Side-chain preferences of a nanobody against a YdhG-like protein

A proline in a surface loop, followed by two alanines, is the landmark of the site considered here, on a YdhG-like domain-containing protein from Actinomycetes. The binder is a nanobody, varied in steps that are each compared with the best design so far, the baseline. Every structure and outcome is a computed prediction, and none rests on a binding measurement.

Target sequence: MGKPQTVDEYIGGFAGQGRELLEQVRALVLDAVPAASEAIKWGHPAWVHPSGTILFMVSGHTKHANVVFTPSTREAFDADLADFATGKGSVKLPYGRPVPGDLLRRMMAFRVREHEDDGVLWM

Starting nanobody: QWQLVESGGGLVQAGGSLRLSCTASGFTVSLYYIGWYRQTAGNEREWVAFITSDGRTSYADSVKGRFTISRDNAKNTVYLQMNSLKPEDTAVYYCAAKPPGSFRLSWGQGTPVTVSS

Computed backbone of the complex, before any changes:
Amino acid sequence: MGKPQTVDEYIGGFAGQGRELLEQVRALVLDAVPAASEAIKWGHPAWVHPSGTILFMVSGHTKHANVVFTPSTREAFDADLADFATGKGSVKLPYGRPVPGDLLRRMMAFRVREHEDDGVLWM
Amino acid sequence: QWQLVESGGGLVQAGGSLRLSCTASGFTVSLYYIGWYRQTAGNEREWVAFITSDGRTSYADSVKGRFTISRDNAKNTVYLQMNSLKPEDTAVYYCAAKPPGSFRLSWGQGTPVTVSS
Repeated sequence: MGKPQTVDEYIGGFAGQGRELLEQVRALVLDAVPAASEAIKWGHPAWVHPSGTILFMVSGHTKHANVVFTPSTREAFDADLADFATGKGSVKLPYGRPVPGDLLRRMMAFRVREHEDDGVLWM
Repeated sequence: QWQLVESGGGLVQAGGSLRLSCTASGFTVSLYYIGWYRQTAGNEREWVAFITSDGRTSYADSVKGRFTISRDNAKNTVYLQMNSLKPEDTAVYYCAAKPPGSFRLSWGQGTPVTVSS
């Protein structure tokens, strides 16, 4: 993988179901978090609050993508995430499976509120 | 075409107040993200406050409790009420909006604010 400078370039390096999934996640962010800006952080797409803090990130891999939140956000949705593989702050989204759009929107809104109301920074 | 015009900047003594206006043409401010930003010489633009289409507001820590963002839909205008001004608030203030389907901000021309000590 080259060194993308934009989210467009990053997604452009994927094809098929991987590209489709990454595009769906990007579209969810655009709709759910109108305040966010896009950046590349450590080689991956990040969405950044106007304050400068990272809200969440996505990384694309061979057979899946990870959507990465703060641990506090991911933990707040433990019950809703019972059928997903998760890490400390991450949710694994296999390619070829439906994107859980409503769940991701709620997690994004939670992450935004925890930052704005409680001052939670990125990790 | 989208246009944003800032006004209301000027010179004020520390402790004073100013009200900035951001009037839009070509779109309806209540439907979009509107943010206020500021820039000092030699530095990047710094976010100050925003209001979203559903009316939610947020503020940078440096201005919380002193600045208030508001919207007047009849005038298609967003305001920034700046109270208890400090010399550190001296900057050129910009409003910005996001066009539909874009993560990129569309900016006004800016209005300078000077707070003397």

Numbering runs sequentially along each chain, without an antibody scheme. At the start, binder Y33 and K98 meet the target loop P34–A36, while binder W47 lies against a second loop, H49–S51, and binder F50 spans the two. Binder R56 forms a salt bridge with target E116, and binder F103 rests among target V29, L30, E38 and W47.

Step 1. The replacement is Y to F at position 33, in CDR1, where the tyrosine lies against target P34 and A35. The variant ranks better and becomes the baseline. Phenylalanine keeps both contacts, while binder F103 gains target R26 and loses target V29 and W47. The hydroxyl is probably of little use against such a nonpolar patch.

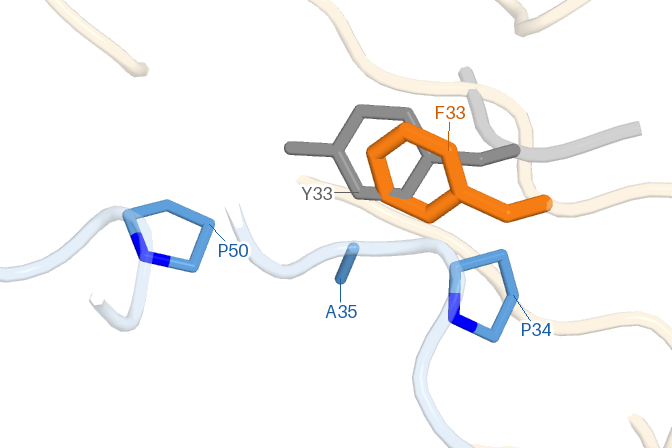
Y to F at position 33, with the old side chain in gray, the new in orange, and target P34, A35 and P50 in blue. The close-ups each come from a single predicted structure, whose polar contacts are dashed; only those that persist from model to model count as bonds in the text.

Step 2. F to H at position 33 comes with S to T at position 102, in CDR3. The phenylalanine covers target P34 and A35, and the serine grazes target L30. The pair ranks far worse, and no reliable binding arrangement emerges. Polar histidine may suit the patch poorly, but its effect cannot be separated from the threonine's.

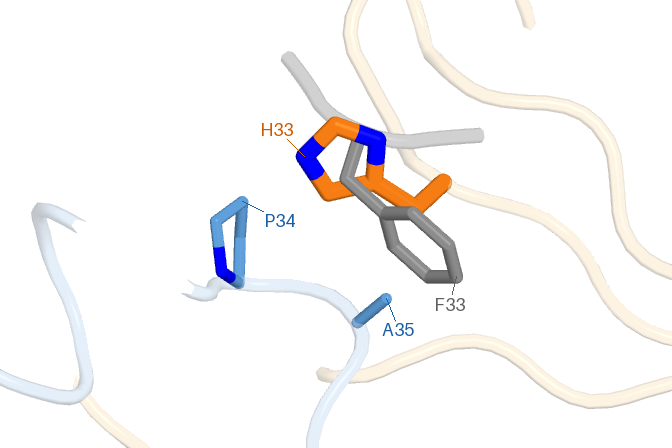
F to H at position 33, beside target P34 and A35.

Step 3. Two CDR2 residues change, F to N at position 50 and S to Y at position 58. The phenylalanine contacts target A35 and P50, while the serine just reaches target H49 and E116. This design ranks far worse and cannot be placed with confidence. Loss of the ring between the loops, added bulk at position 58, or both could be responsible.

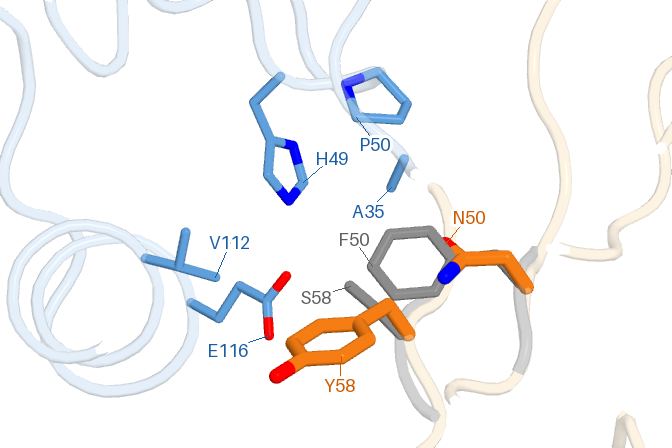
F to N at position 50 and S to Y at position 58, overlaid on the earlier pose near target A35, H49, P50 and E116.

Step 4. T to I at position 52 alters a CDR2 residue with no consistent target contact. The result ranks worse, so threonine stays. Isoleucine does reach target P34, a seemingly suitable contact that leaves the decline unexplained.

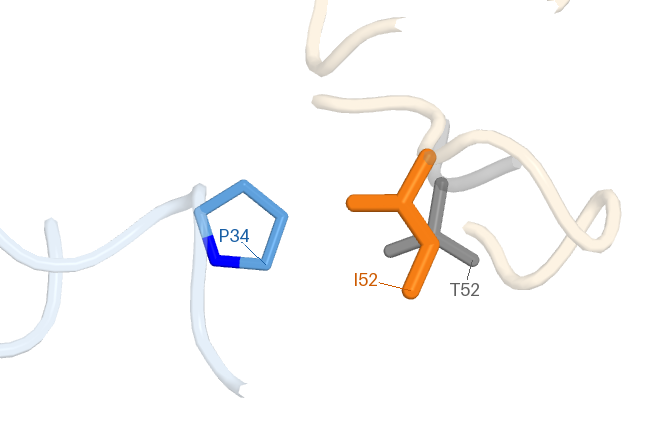
T to I at position 52, beside target P34.

Step 5. R to K at position 56, in CDR2, exchanges an arginine that forms salt bridges with target E116 and D117. The ranking is far worse, with no dependable model of the complex. Lysine keeps the charge, which suggests that arginine's reach or its broad guanidinium group matters here.

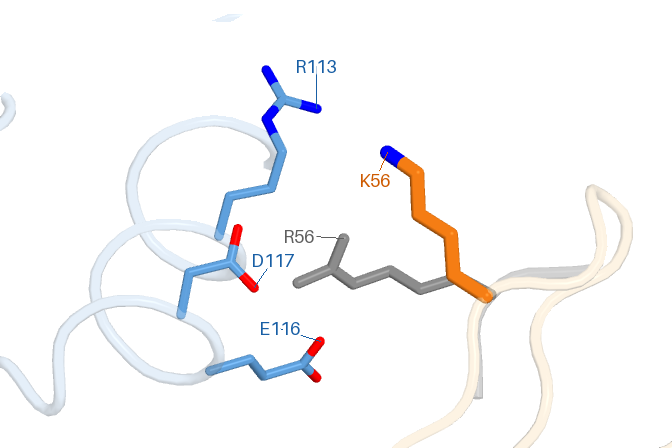
R to K at position 56, overlaid on the earlier pose with target R113, E116 and D117.

Step 6. In CDR3, R to D at position 104 reverses the charge of a residue paired with target D8. The variant ranks far worse, and its placement is uncertain. A likely reason is that two repelling carboxylates now stand in for a salt bridge.

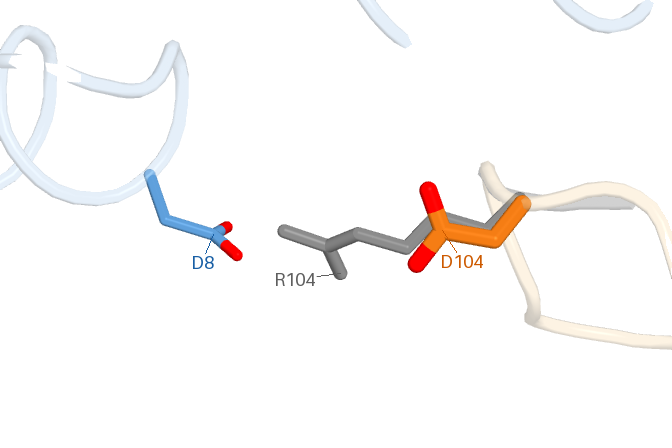
R to D at position 104, near target D8.

Step 7. F to W at position 103 enlarges a CDR3 ring that sits against target R26, L30 and E38. Tryptophan ranks far worse, leaving no trustworthy contacts to inspect. Its double ring may be too large for this space between helix and strand.

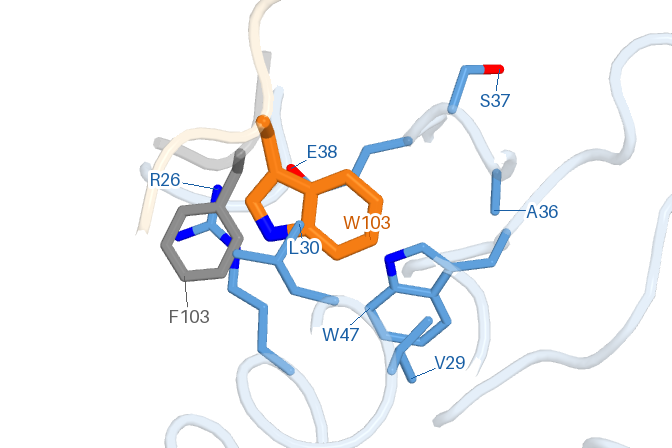
F to W at position 103, among target residues including R26, L30, E38 and W47.

Step 8. K to L at position 98 replaces a CDR3 lysine that touches target L30 and hydrogen-bonds to the backbone of target P34 and A36. The design ranks far worse and has no well-defined position on the target. Leucine's side chain cannot donate hydrogen bonds to backbone carbonyls, which plausibly accounts for the loss.

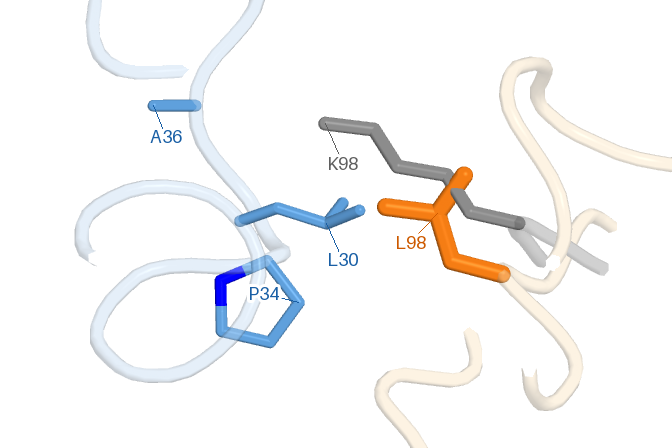
K to L at position 98, overlaid on the earlier pose with target L30, P34 and A36.

Step 9. The same lysine, with the same backbone partners, undergoes K to I at position 98. This too ranks far worse, without a credible arrangement of the two proteins. A differently branched hydrocarbon apparently does nothing to make up for the missing amino group.

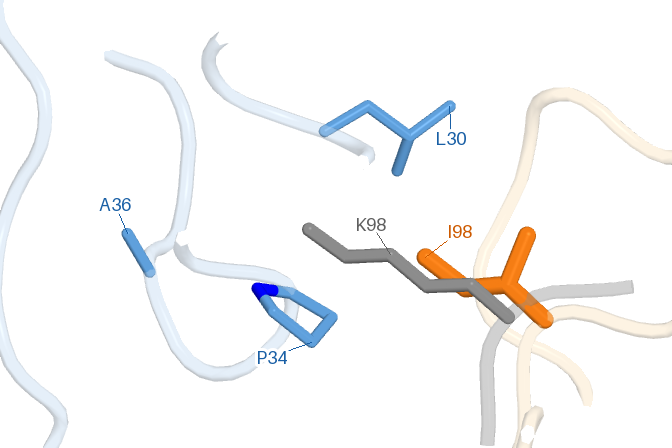
K to I at position 98, set on the earlier pose beside target L30, P34 and A36.

Step 10. Y to K at position 32, in CDR1, accompanies P to G at position 99, in CDR3. Neither old residue touches the target steadily. Together they rank better, and both enter the baseline. The new lysine forms a salt bridge with target D31 and leans on target P34, while the glycine makes no lasting contact. The charge pair is a plausible cause, but glycine may also relax CDR3, so neither can take sole credit.

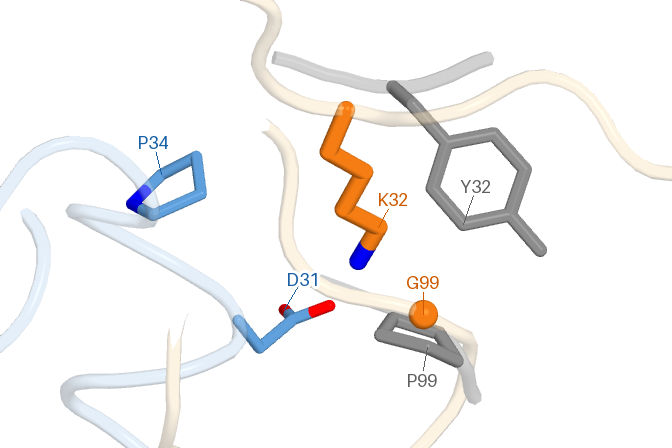
Y to K at position 32 and P to G at position 99, with target D31 and P34.

Step 11. F to S at position 103 puts a small polar residue where the ring meets target R26, L30 and E38. It ranks worse and is dropped. Serine only brushes L30 and E38. Taken with the tryptophan result, this suggests a space that phenylalanine fills without crowding.

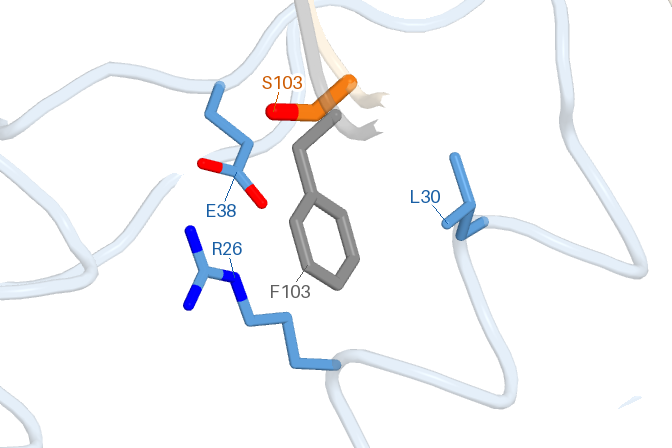
F to S at position 103, facing target R26, L30 and E38.

Step 12. The replacement is R to W at position 56. In this baseline the arginine pairs with target E116 and D117 while lying against the similarly charged target R113. The outcome is a far worse ranking, and the binding geometry is unresolved. A bulky, rigid indole may be hard to accommodate among these charged side chains.

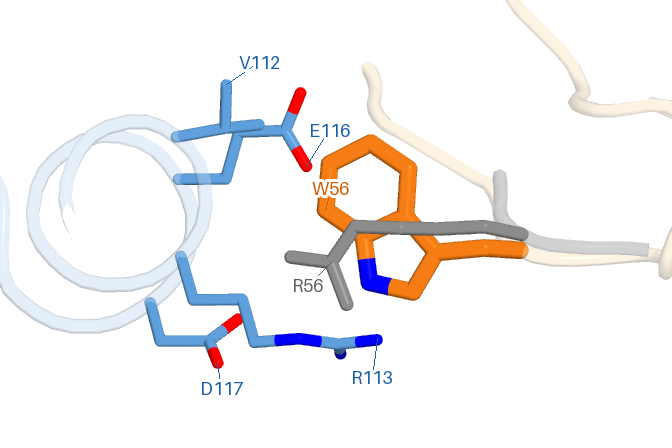
R to W at position 56, overlaid on the earlier pose with target V112, R113, E116 and D117.

Step 13. K to M at position 98 substitutes an unbranched, flexible chain for the lysine bonded to the backbone of target P34 and A36. Methionine ranks far worse, and no convincing complex results. Since it roughly mimics lysine's shape, the charged tip appears to be what counts.

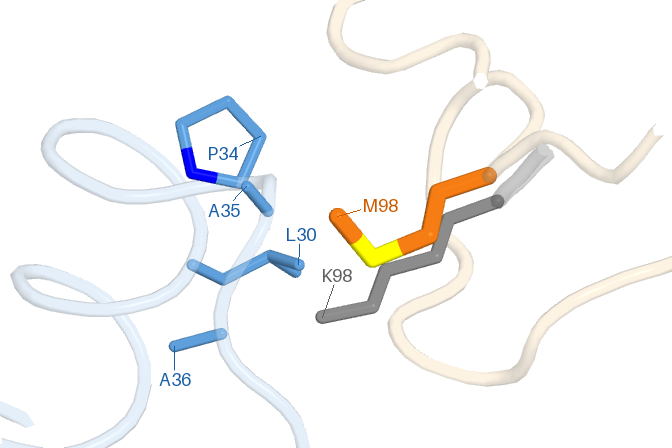
K to M at position 98, set on the earlier pose near target L30, P34, A35 and A36.

Step 14. K to Y at position 32 is combined with K to D at position 98. The first lysine contacts target D31 and P34, and the second bonds to the backbone of target P34 and A36. The combination ranks far worse and lacks a reliable placement. Aspartate cannot donate those hydrogen bonds, in keeping with the other results at position 98, though losing the D31 salt bridge may contribute.

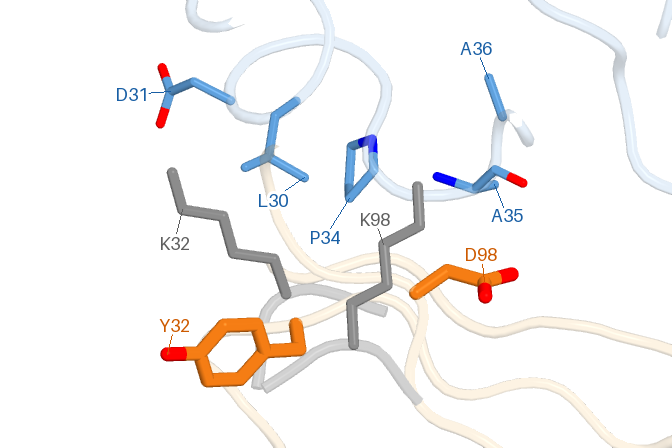
K to Y at position 32 and K to D at position 98, overlaid on the earlier pose near target D31, P34 and A36.

Step 15. R to E at position 56 reverses the charge that lies beside target R113 and pairs with target E116 and D117. Glutamate ranks worse, so arginine remains. The new side chain finds no steady partner, although binder S58 gains a hydrogen bond to target E116. The decline is smaller than with lysine or tryptophan, so charge alone seems not to explain this position.

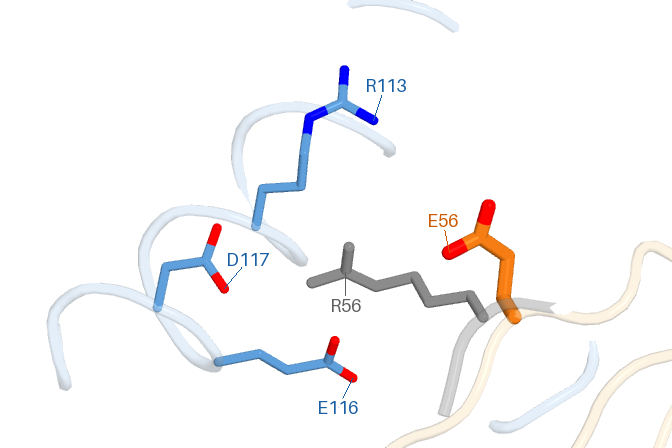
R to E at position 56, near target R113, E116 and D117.

Step 16. T to I at position 52 is applied to the present baseline, where the threonine again has no consistent target contact. This time the variant ranks better and is kept. Isoleucine rests on target P34, and binder F103 regains target V29 and W47. The background differs from that of step 4 only at binder positions 32 and 99, so those replacements may alter how the loops settle around the proline.

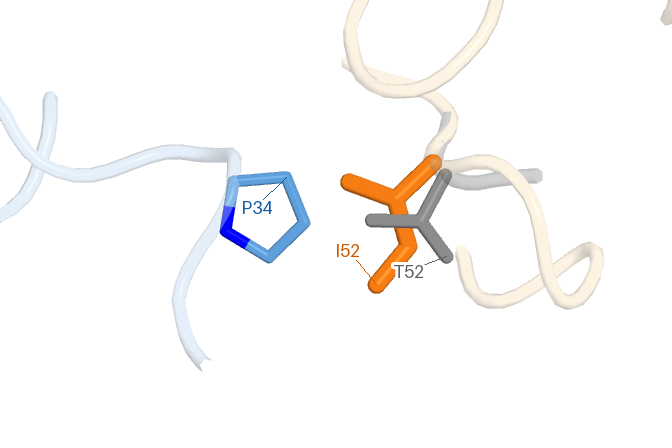
T to I at position 52, shown with target P34.

The best design overall is that of step 16, which ranks far better than the start and has a confidently predicted interface. It carries Y to K at position 32, Y to F at position 33, T to I at position 52 and P to G at position 99.

Final nanobody: QWQLVESGGGLVQAGGSLRLSCTASGFTVSLKFIGWYRQTAGNEREWVAFIISDGRTSYADSVKGRFTISRDNAKNTVYLQMNSLKPEDTAVYYCAAKGPGSFRLSWGQGTPVTVSS

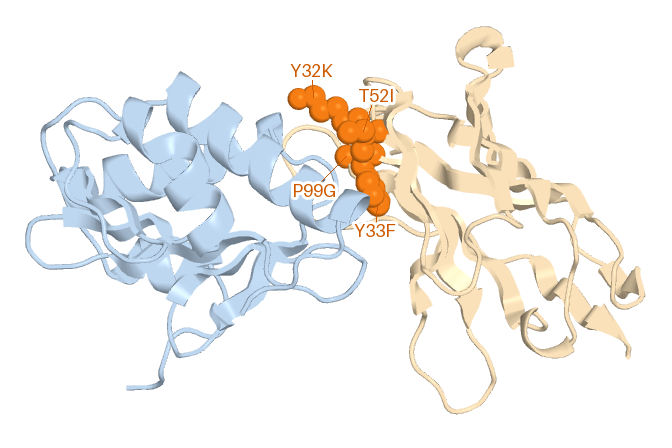
The final complex, with the target in pale blue, the binder in pale orange and the side chains that differ from the start as orange spheres.

The predictions favor a binder that surrounds target P34 and A35 with nonpolar side chains and supplies hydrogen bonds to that loop's backbone. Binder F33 and F50 provide the cover and K98 the bonds. Binder K32, paired with target D31, is favored together with G99, and I52 helps only in the background containing both. Binder W47, never varied, lies against the target's second loop.

Away from the proline, the predictions favor phenylalanine at binder position 103 and arginine at positions 56 and 104. The preference at 56 is only partly explained, since in the final model that arginine sits near target R113 without its earlier salt bridges. For predicted binding, the choices to avoid are nonpolar or acidic residues at 98, tryptophan or serine at 103, aspartate at 104, and lysine, tryptophan or glutamate at 56. Histidine at 33 and asparagine at 50 also look unfavorable, though each appears only alongside a second replacement.